Designing a minibinder for a Caulobacteraceae DUF1905 protein

Our target is a DUF1905 domain-containing protein from Caulobacteraceae, or possibly one domain of it. Its binding site is a patch of aromatic and aliphatic side chains on beta strands, bordered by charged residues and by loops rich in serine and glycine.

Here is the target: MRYDFEAEIWRSSGASGWFFATLPIEVAEGLRALHGPRAGFGSLRVRAHLAGVNWDTSVFPDARSGSFLLPLKAQVRERTGVTAGDRAAIRIDLAI

And here is the starting binder, with 69 residues and three helices: MKKRTKEEVLKIAEEILKRFDEALKRLKDDPKELDRAEYYMLAFIVRVLQFEPNPEIEIDLDRFQSFLN

Here is the predicted structure of the unmutated complex.
Amino acid sequence: MRYDFEAEIWRSSGASGWFFATLPIEVAEGLRALHGPRAGFGSLRVRAHLAGVNWDTSVFPDARSGSFLLPLKAQVRERTGVTAGDRAAIRIDLAI
Amino acid sequence: MKKRTKEEVLKIAEEILKRFDEALKRLKDDPKELDRAEYYMLAFIVRVLQFEPNPEIEIDLDRFQSFLN
Repeated sequence: MRYDFEAEIWRSSGASGWFFATLPIEVAEGLRALHGPRAGFGSLRVRAHLAGVNWDTSVFPDARSGSFLLPLKAQVRERTGVTAGDRAAIRIDLAI
Repeated sequence: MKKRTKEEVLKIAEEILKRFDEALKRLKDDPKELDRAEYYMLAFIVRVLQFEPNPEIEIDLDRFQSFLN
């Protein structure tokens, strides 16, 4: 299953400055409806795409937004040039 | 959704850090353990974020240094 969306990239202020994109709520609702409960803290394994770069990661449930957070590790940010405040087109693919 | 106190969230976070440390110990023998360690680190960070802007939990960045490079 594939989800295409736009999201703003943000940096956490108090947790070592990790970078995330918050999935739109409609995408999060689709993830929960289609992929149901999962073991291991409610995360889902995905293949992510941004600005021509693909990588494997997980999306993590976020109680504050009611959505999922997609982490953007340093290697991805360096290859793509994205930073906090940017709005990016993102694709995630889930293995069925 | 389960209601959790701050103490319950911190206990879950401690368990996640324990699993992170275990994955790092196994990394030498199993490359998949790198993915597991990264997963546990992020699971910990995302849980701590729910207490922002005023988190009372300090993150030991040296513990996560291998994932910053």

At the outset, the binder's second helix makes most of the contacts, lying against the target's Trp18, Phe20, Phe41 and Phe60. Every structure and every effect on binding we discuss is computed, not measured. Each variant is built from the best design so far, which we call the reference, and is compared with it.

1. We begin with A43K, and computed binding goes down. In the reference, the binder's Ala43 sits on the second helix against the target's Phe60. With lysine there, the model cannot place the binder with confidence. A long, charged side chain probably fits poorly where a methyl group meets an aromatic ring. We keep the alanine.

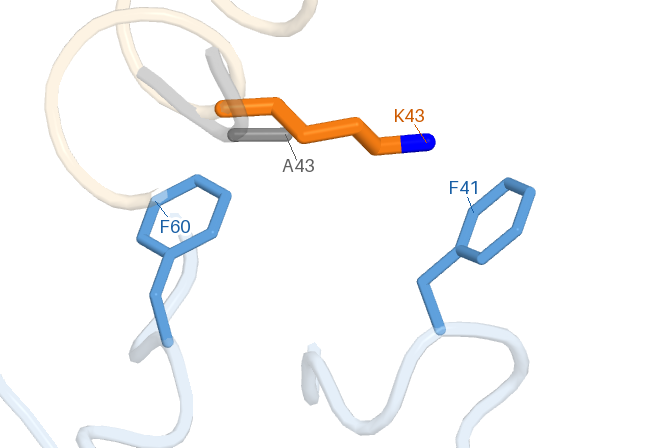
A43K beside the target's Phe41 and Phe60, with the old side chain in gray, the new one in orange and target residues in blue. Here and below, any dashes link polar atoms that lie close in one sampled model; the text follows the consensus of the predictions, so the two can differ.

2. With I45T, the binder is less likely to bind, by the model. Its Ile45, also on the second helix, rests against the target's Trp18 and Phe20, and the variant has no reliable pose. Threonine is shorter and more polar, so in this design it may give up nonpolar contact without getting anything back. The starting design remains the reference.

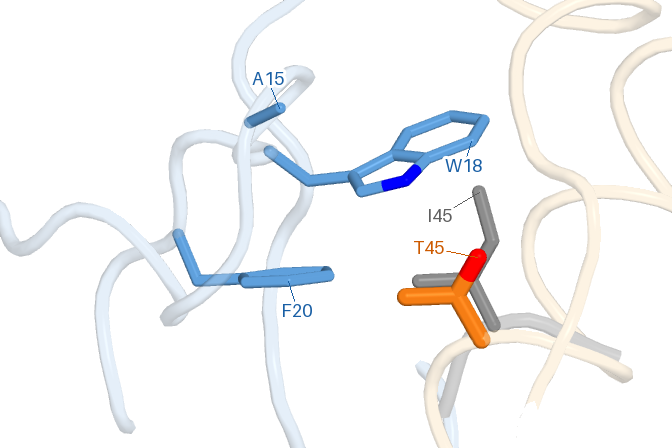
I45T with the target's Ala15, Trp18 and Phe20.

3. Now take L17A and L49R together: computed binding goes up. Position 17, on the binder's first helix, has no steady contact with the target before or after. On the second helix, Leu49 touches the target's Ser12 and Phe20 and makes a backbone hydrogen bond to its Arg64. Arg49 instead lies against the target's Trp10, Asp62 and Arg64, forming a salt bridge with Asp62. That pairing plausibly outweighs the repulsion from Arg64, though this variant cannot separate the two mutations. Elsewhere, the binder's Arg19 gains contact with the target's Phe41 as its Arg47 loses it. Both mutations enter the reference.

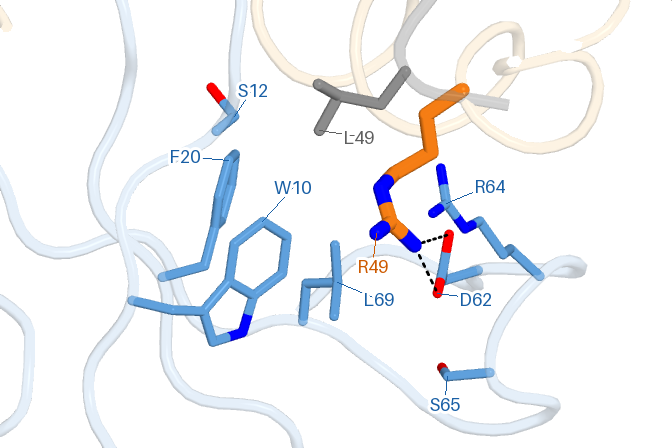
L49R among the target's Trp10, Ser12, Phe20, Asp62 and Arg64.

4. Y39F makes the design more likely to bind, by the model. The binder's Tyr39, on the second helix, touches the target's Phe41, Ser43, Ser58 and Phe60 and forms a hydrogen bond with Ser43. Phenylalanine gives up that bond, keeps the packing against both serines and Phe60, and meets Gly40 in place of Phe41. We can infer that the ring matters more than the hydroxyl, whose bond may not repay the cost of leaving water. Phe39 is carried forward.

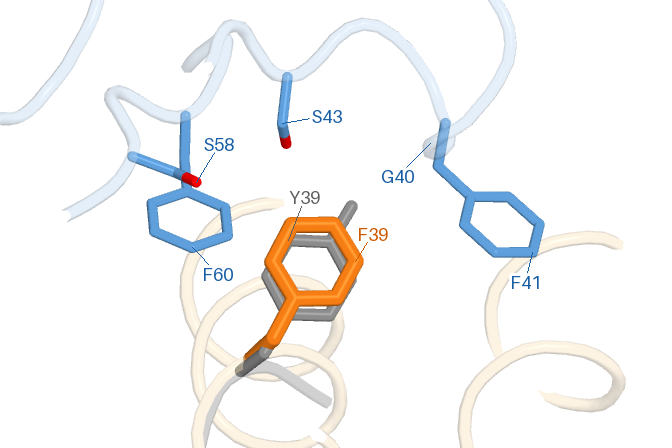
Y39F with the target's Gly40, Phe41, Ser43, Ser58 and Phe60.

5. Next is M41L, and computed binding goes down sharply. At this second-helix position, methionine and leucine both touch the target's Trp18. Farther away, the binder's Glu52 gains a hydrogen bond to the target's Ser13, and the binder's Gln65 loses its packing against the target's Ala15. These contacts hardly explain so large a drop, although leucine's branched shape may sit awkwardly beside the tryptophan. The mutation is dropped.

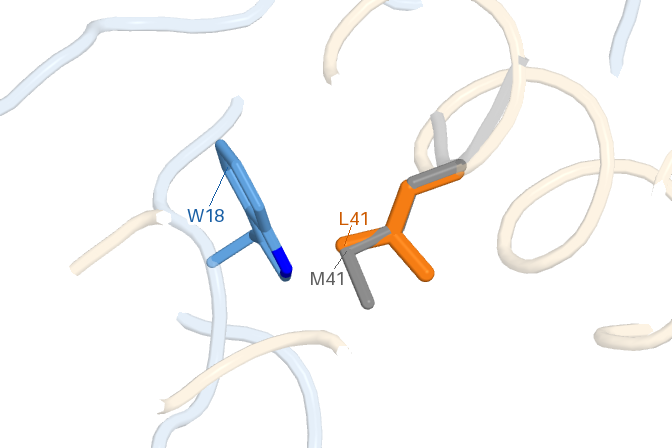
M41L next to the target's Trp18.

6. The Q65I variant is far less likely to bind, by the model. Gln65, on the binder's third helix, touches the target's Ala15 and Ser16 and makes a hydrogen bond to the backbone of Ala15. Isoleucine keeps only the packing against Ala15. Its side chain has no polar group to offer that loop, which is a likely reason for the loss. We keep the glutamine.

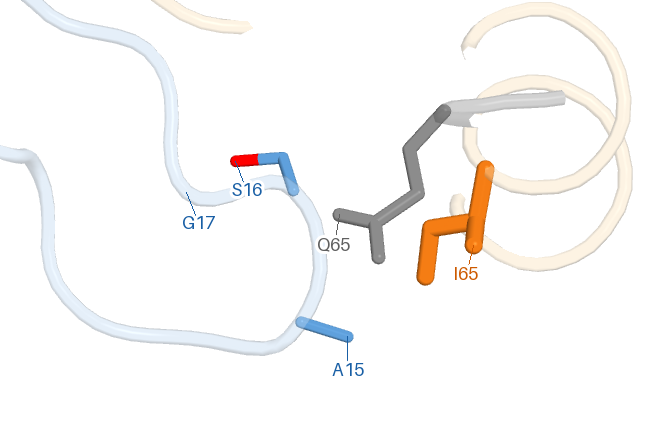
Q65I beside the target's Ala15, Ser16 and Gly17.

7. R49K sends computed binding down a long way. The binder's Arg49 pairs with the target's Asp62 while lying against its Trp10 and Arg64, and with lysine no dependable complex emerges. Positive charge alone seems insufficient. Arginine's flat guanidinium group can lie against a ring and engage a carboxylate at once, which lysine's amine does less well. Arg49 stays.

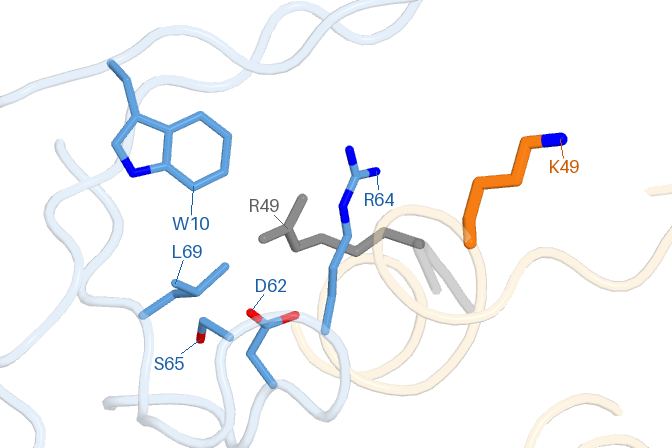
R49K, overlaid on the reference pose, with the target's Trp10, Asp62 and Arg64.

8. When F39Y and R49L come together, the design is much less likely to bind, by the model. Both binder positions return to their starting residues, restoring the hydroxyl near the target's Ser43 and removing the partner for its Asp62. The binder's placement becomes uncertain. Notice that this sequence differs from the start only by L17A, which suggests that L17A offers little alone. Neither reversal is kept.

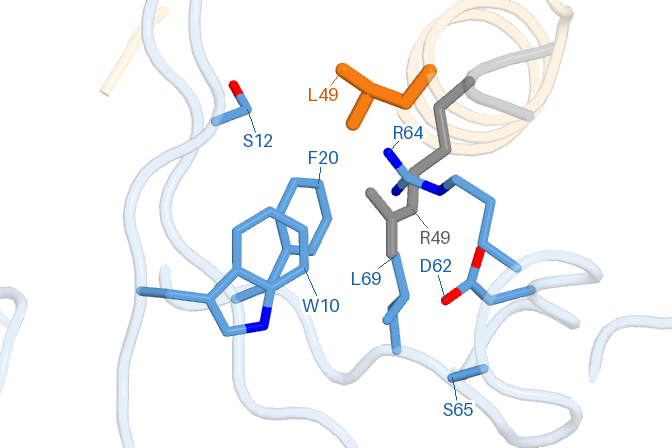
R49L, one of this variant's mutations, with the target's Trp10, Ser12, Phe20, Asp62 and Arg64.

9. For R49L by itself, computed binding goes down steeply. The binder still has Phe39, yet the model finds no convincing pose. This isolates position 49, and it supports the inference that arginine's contacts with the target's Asp62 and Trp10 help anchor the reference. We leave the reference as it is.

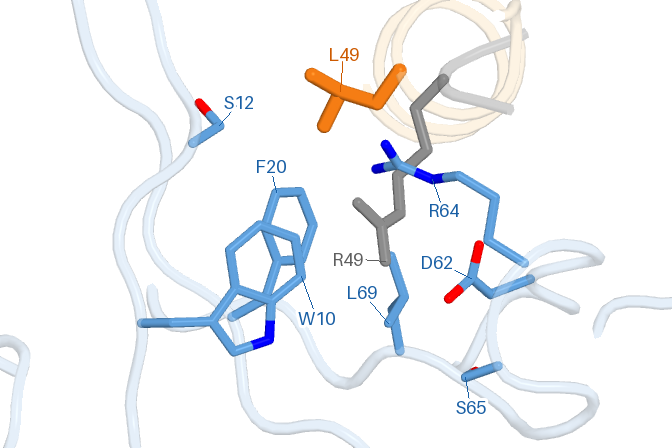
R49L among the target's Trp10, Phe20, Asp62, Arg64 and Leu69.

10. R19I leaves the binder far less likely to bind, by the model. Arg19 reaches from its first helix to the target's Phe41, and the variant gives no trustworthy complex to inspect. Isoleucine may lack the reach, or may disturb the helix, but that contact does not clearly account for the size of the effect. Arg19 is retained.

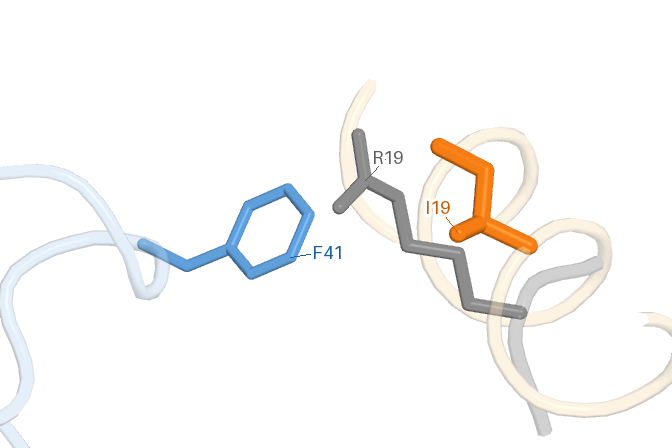
R19I, overlaid on the reference pose, beside the target's Phe41.

11. Pair F39H with Y40A, and computed binding goes down substantially. In the reference, the binder's Phe39 covers the target's Gly40, Ser43, Ser58 and Phe60, while the binder's Tyr40 meets the target's Phe41. The variant cannot be placed reliably. Histidine is more polar and alanine removes a ring altogether, so either could weaken this aromatic cluster. Both are set aside.

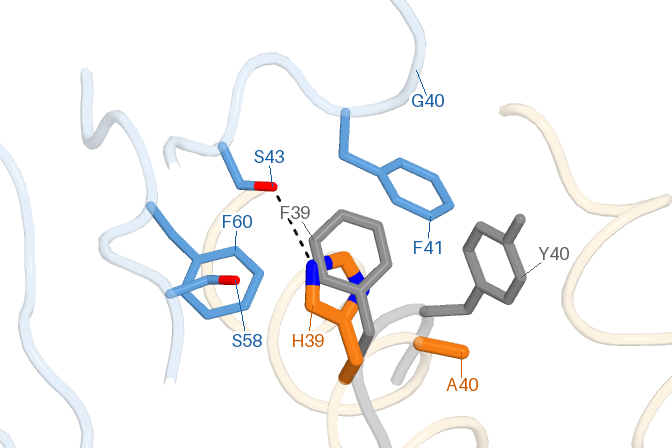
F39H and Y40A with the target's Gly40, Phe41, Ser43, Ser58 and Phe60.

12. The variant with Q50G and L68V is much less likely to bind, by the model. The binder's Gln50 only brushes the target's Ala63 and Arg64, and its third-helix Leu68 rests on the target's Trp18. No clear pose survives the change. Glycine could loosen the second helix and valine could fall short of the tryptophan, but we cannot divide the blame. The reference stands.

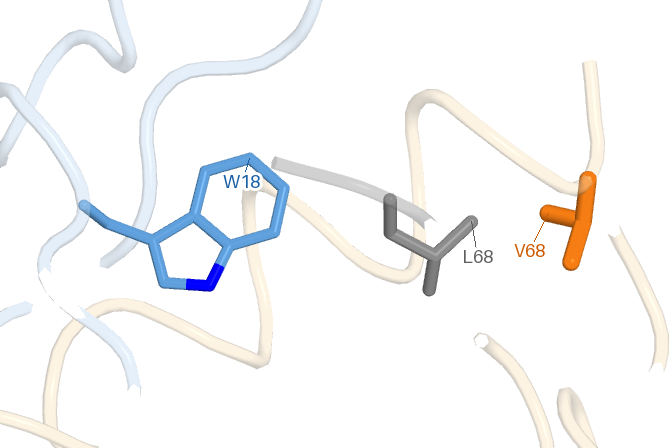
L68V, overlaid on the reference pose, next to the target's Trp18.

13. With E52D, computed binding goes down sharply. The binder's Glu52, at the end of the second helix, makes only glancing contact with the target's Ser13 and Arg64. Aspartate keeps the charge, yet the model becomes unsure where the binder sits. The contacts do not explain this, though aspartate is generally less favorable in helices. We keep the glutamate.

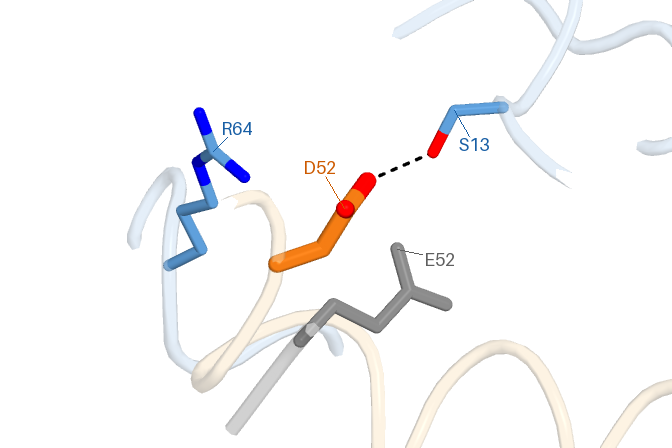
E52D near the target's Ser13 and Arg64.

14. Combining I12Y and F39Q makes the design far less likely to bind, by the model. On the binder's first helix, Ile12 touches the target's Phe41, whereas Tyr12 has no steady partner. The binder's Gln39 trades the ring's broad packing for hydrogen bonds to the side chain and backbone of the target's Ser58. The pose shifts: the binder's Glu15, Ile16 and Arg19 leave Phe41, and its Asp35 forms a salt bridge with the target's Arg45. The new polar contacts apparently fail to make up for what is lost, though either mutation could be responsible. Neither goes forward.

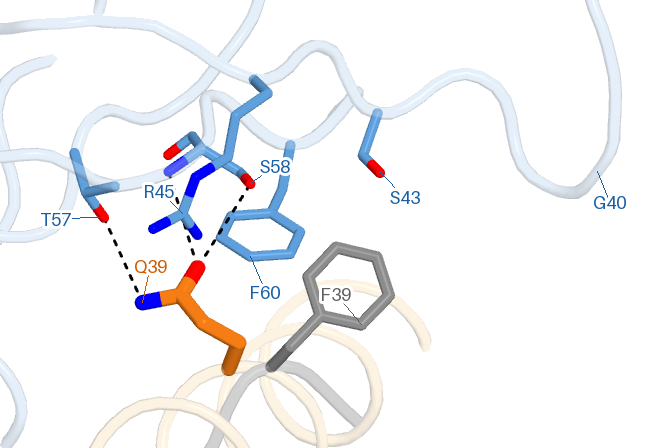
F39Q with the target's Gly40, Ser43, Arg45, Ser58 and Phe60.

15. With L42A, computed binding goes up sharply. Leu42, in the middle of the binder's second helix, touches the target's Trp18, Phe20, Phe60 and Pro71. Alanine keeps all but Phe20, and the pose shifts. The binder's Glu14 gains a hydrogen bond to the backbone of the target's Ala15, Asp35 pairs with the target's Arg45, and Glu38 reaches the target's Lys73. The smaller side chain probably lets the helix settle into a better position. As in variant 14, the binder's Glu15, Ile16 and Arg19 leave the target's Phe41, so those contacts appear dispensable in this pose. This is our new reference.

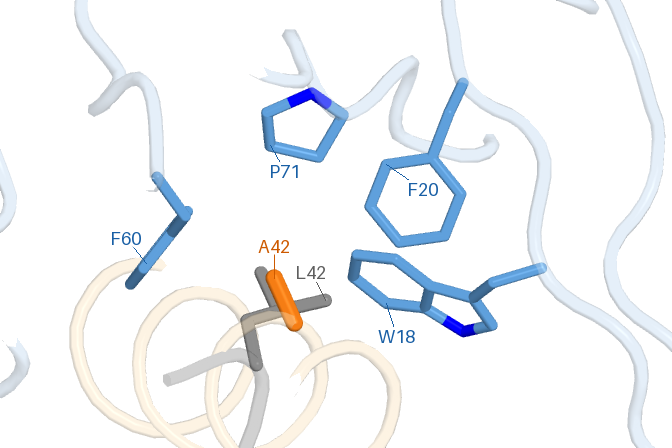
L42A among the target's Trp18, Phe20, Phe60 and Pro71.

16. Add M41S and I57N, and the binder is more likely to bind, by the model. Like Met41, its Ser41 touches the target's Trp18, but it also makes a hydrogen bond to that residue. Position 57, in a binder loop, has no steady target contact either way. The binder's Lys18 and Ile45 also pick up the target's Ala15 and Ser16, respectively. A small hydrogen-bonding residue may suit this spot where leucine does not, although we cannot exclude a contribution from Asn57. Both mutations join the reference.

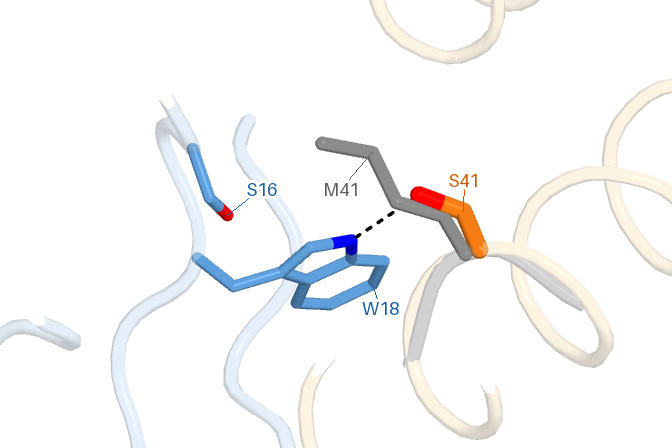
M41S beside the target's Ser16 and Trp18.

17. P31K together with I45T leaves computed binding about the same. Position 31, on the binder's second helix, makes no steady target contact as proline or lysine. The binder's Ile45 touches the target's Ser16 and Phe20; threonine keeps both, adds Trp18 and forms a hydrogen bond with Ser16. Meanwhile, the binder's Gln50 exchanges hydrogen bonds to the target's Asp62 and Ala63 for one to the backbone of its Pro61. Having a partner for the hydroxyl may explain why threonine is tolerated here, unlike in variant 2, but P31K could also play a part. The reference is unchanged.

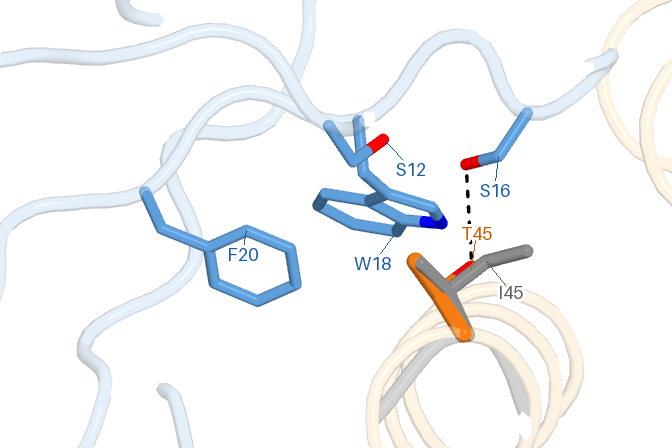
I45T with the target's Ser12, Ser16, Trp18 and Phe20.

The best design overall is therefore variant 16, carrying L17A, Y39F, M41S, L42A, L49R and I57N. By the model, it is far more likely to bind than the starting design, and its interface is predicted with confidence.

Here is its sequence: MKKRTKEEVLKIAEEIAKRFDEALKRLKDDPKELDRAEFYSAAFIVRVRQFEPNPENEIDLDRFQSFLN

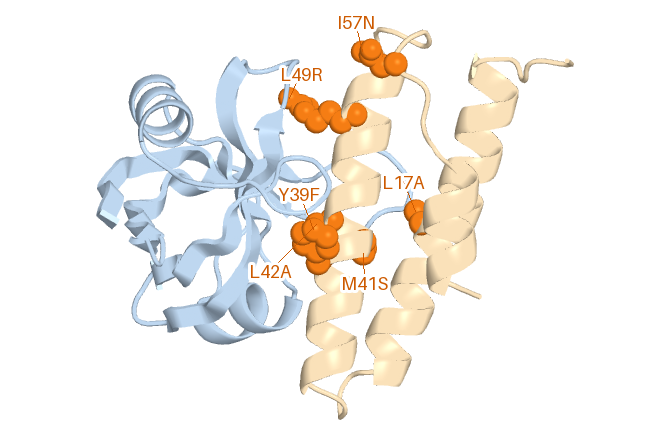
The whole final complex, with the target in pale blue, the binder in pale orange and the side chains that differ from the start as orange spheres.

So what does this target want from a binder? The predictions favor a helix laid across its aromatic patch, with small residues at the center and larger nonpolar ones around them. The binder's Ala42 and Ala43 sit against the target's Phe60. Beside them, position 39 does best as phenylalanine, Tyr40 meets the target's Phe41, and Ile45 and Val46 cover the target's Phe20. Serine at binder position 41 offers a hydrogen bond to the target's Trp18, though its benefit is seen only alongside another mutation.

Around that core, the predictions favor matched polar partners. The clearest is arginine at binder position 49, against the target's Asp62 and Trp10. The binder's Asp35 and Glu38 also pair with the target's Arg45 and Lys73, although no variant tests them directly.

The predictions disfavor leucine at binder positions 41 and 42, lysine at 43, and lysine or leucine at 49. Histidine and glutamine at 39 also fare poorly, each in a double mutation, while threonine at 45 depends on its surroundings. Finally, the computed losses at the binder's Arg19, Glu52 and Gln65, all seen before the reference pose shifts, argue against assuming that a residue at the edge of the interface is free to change.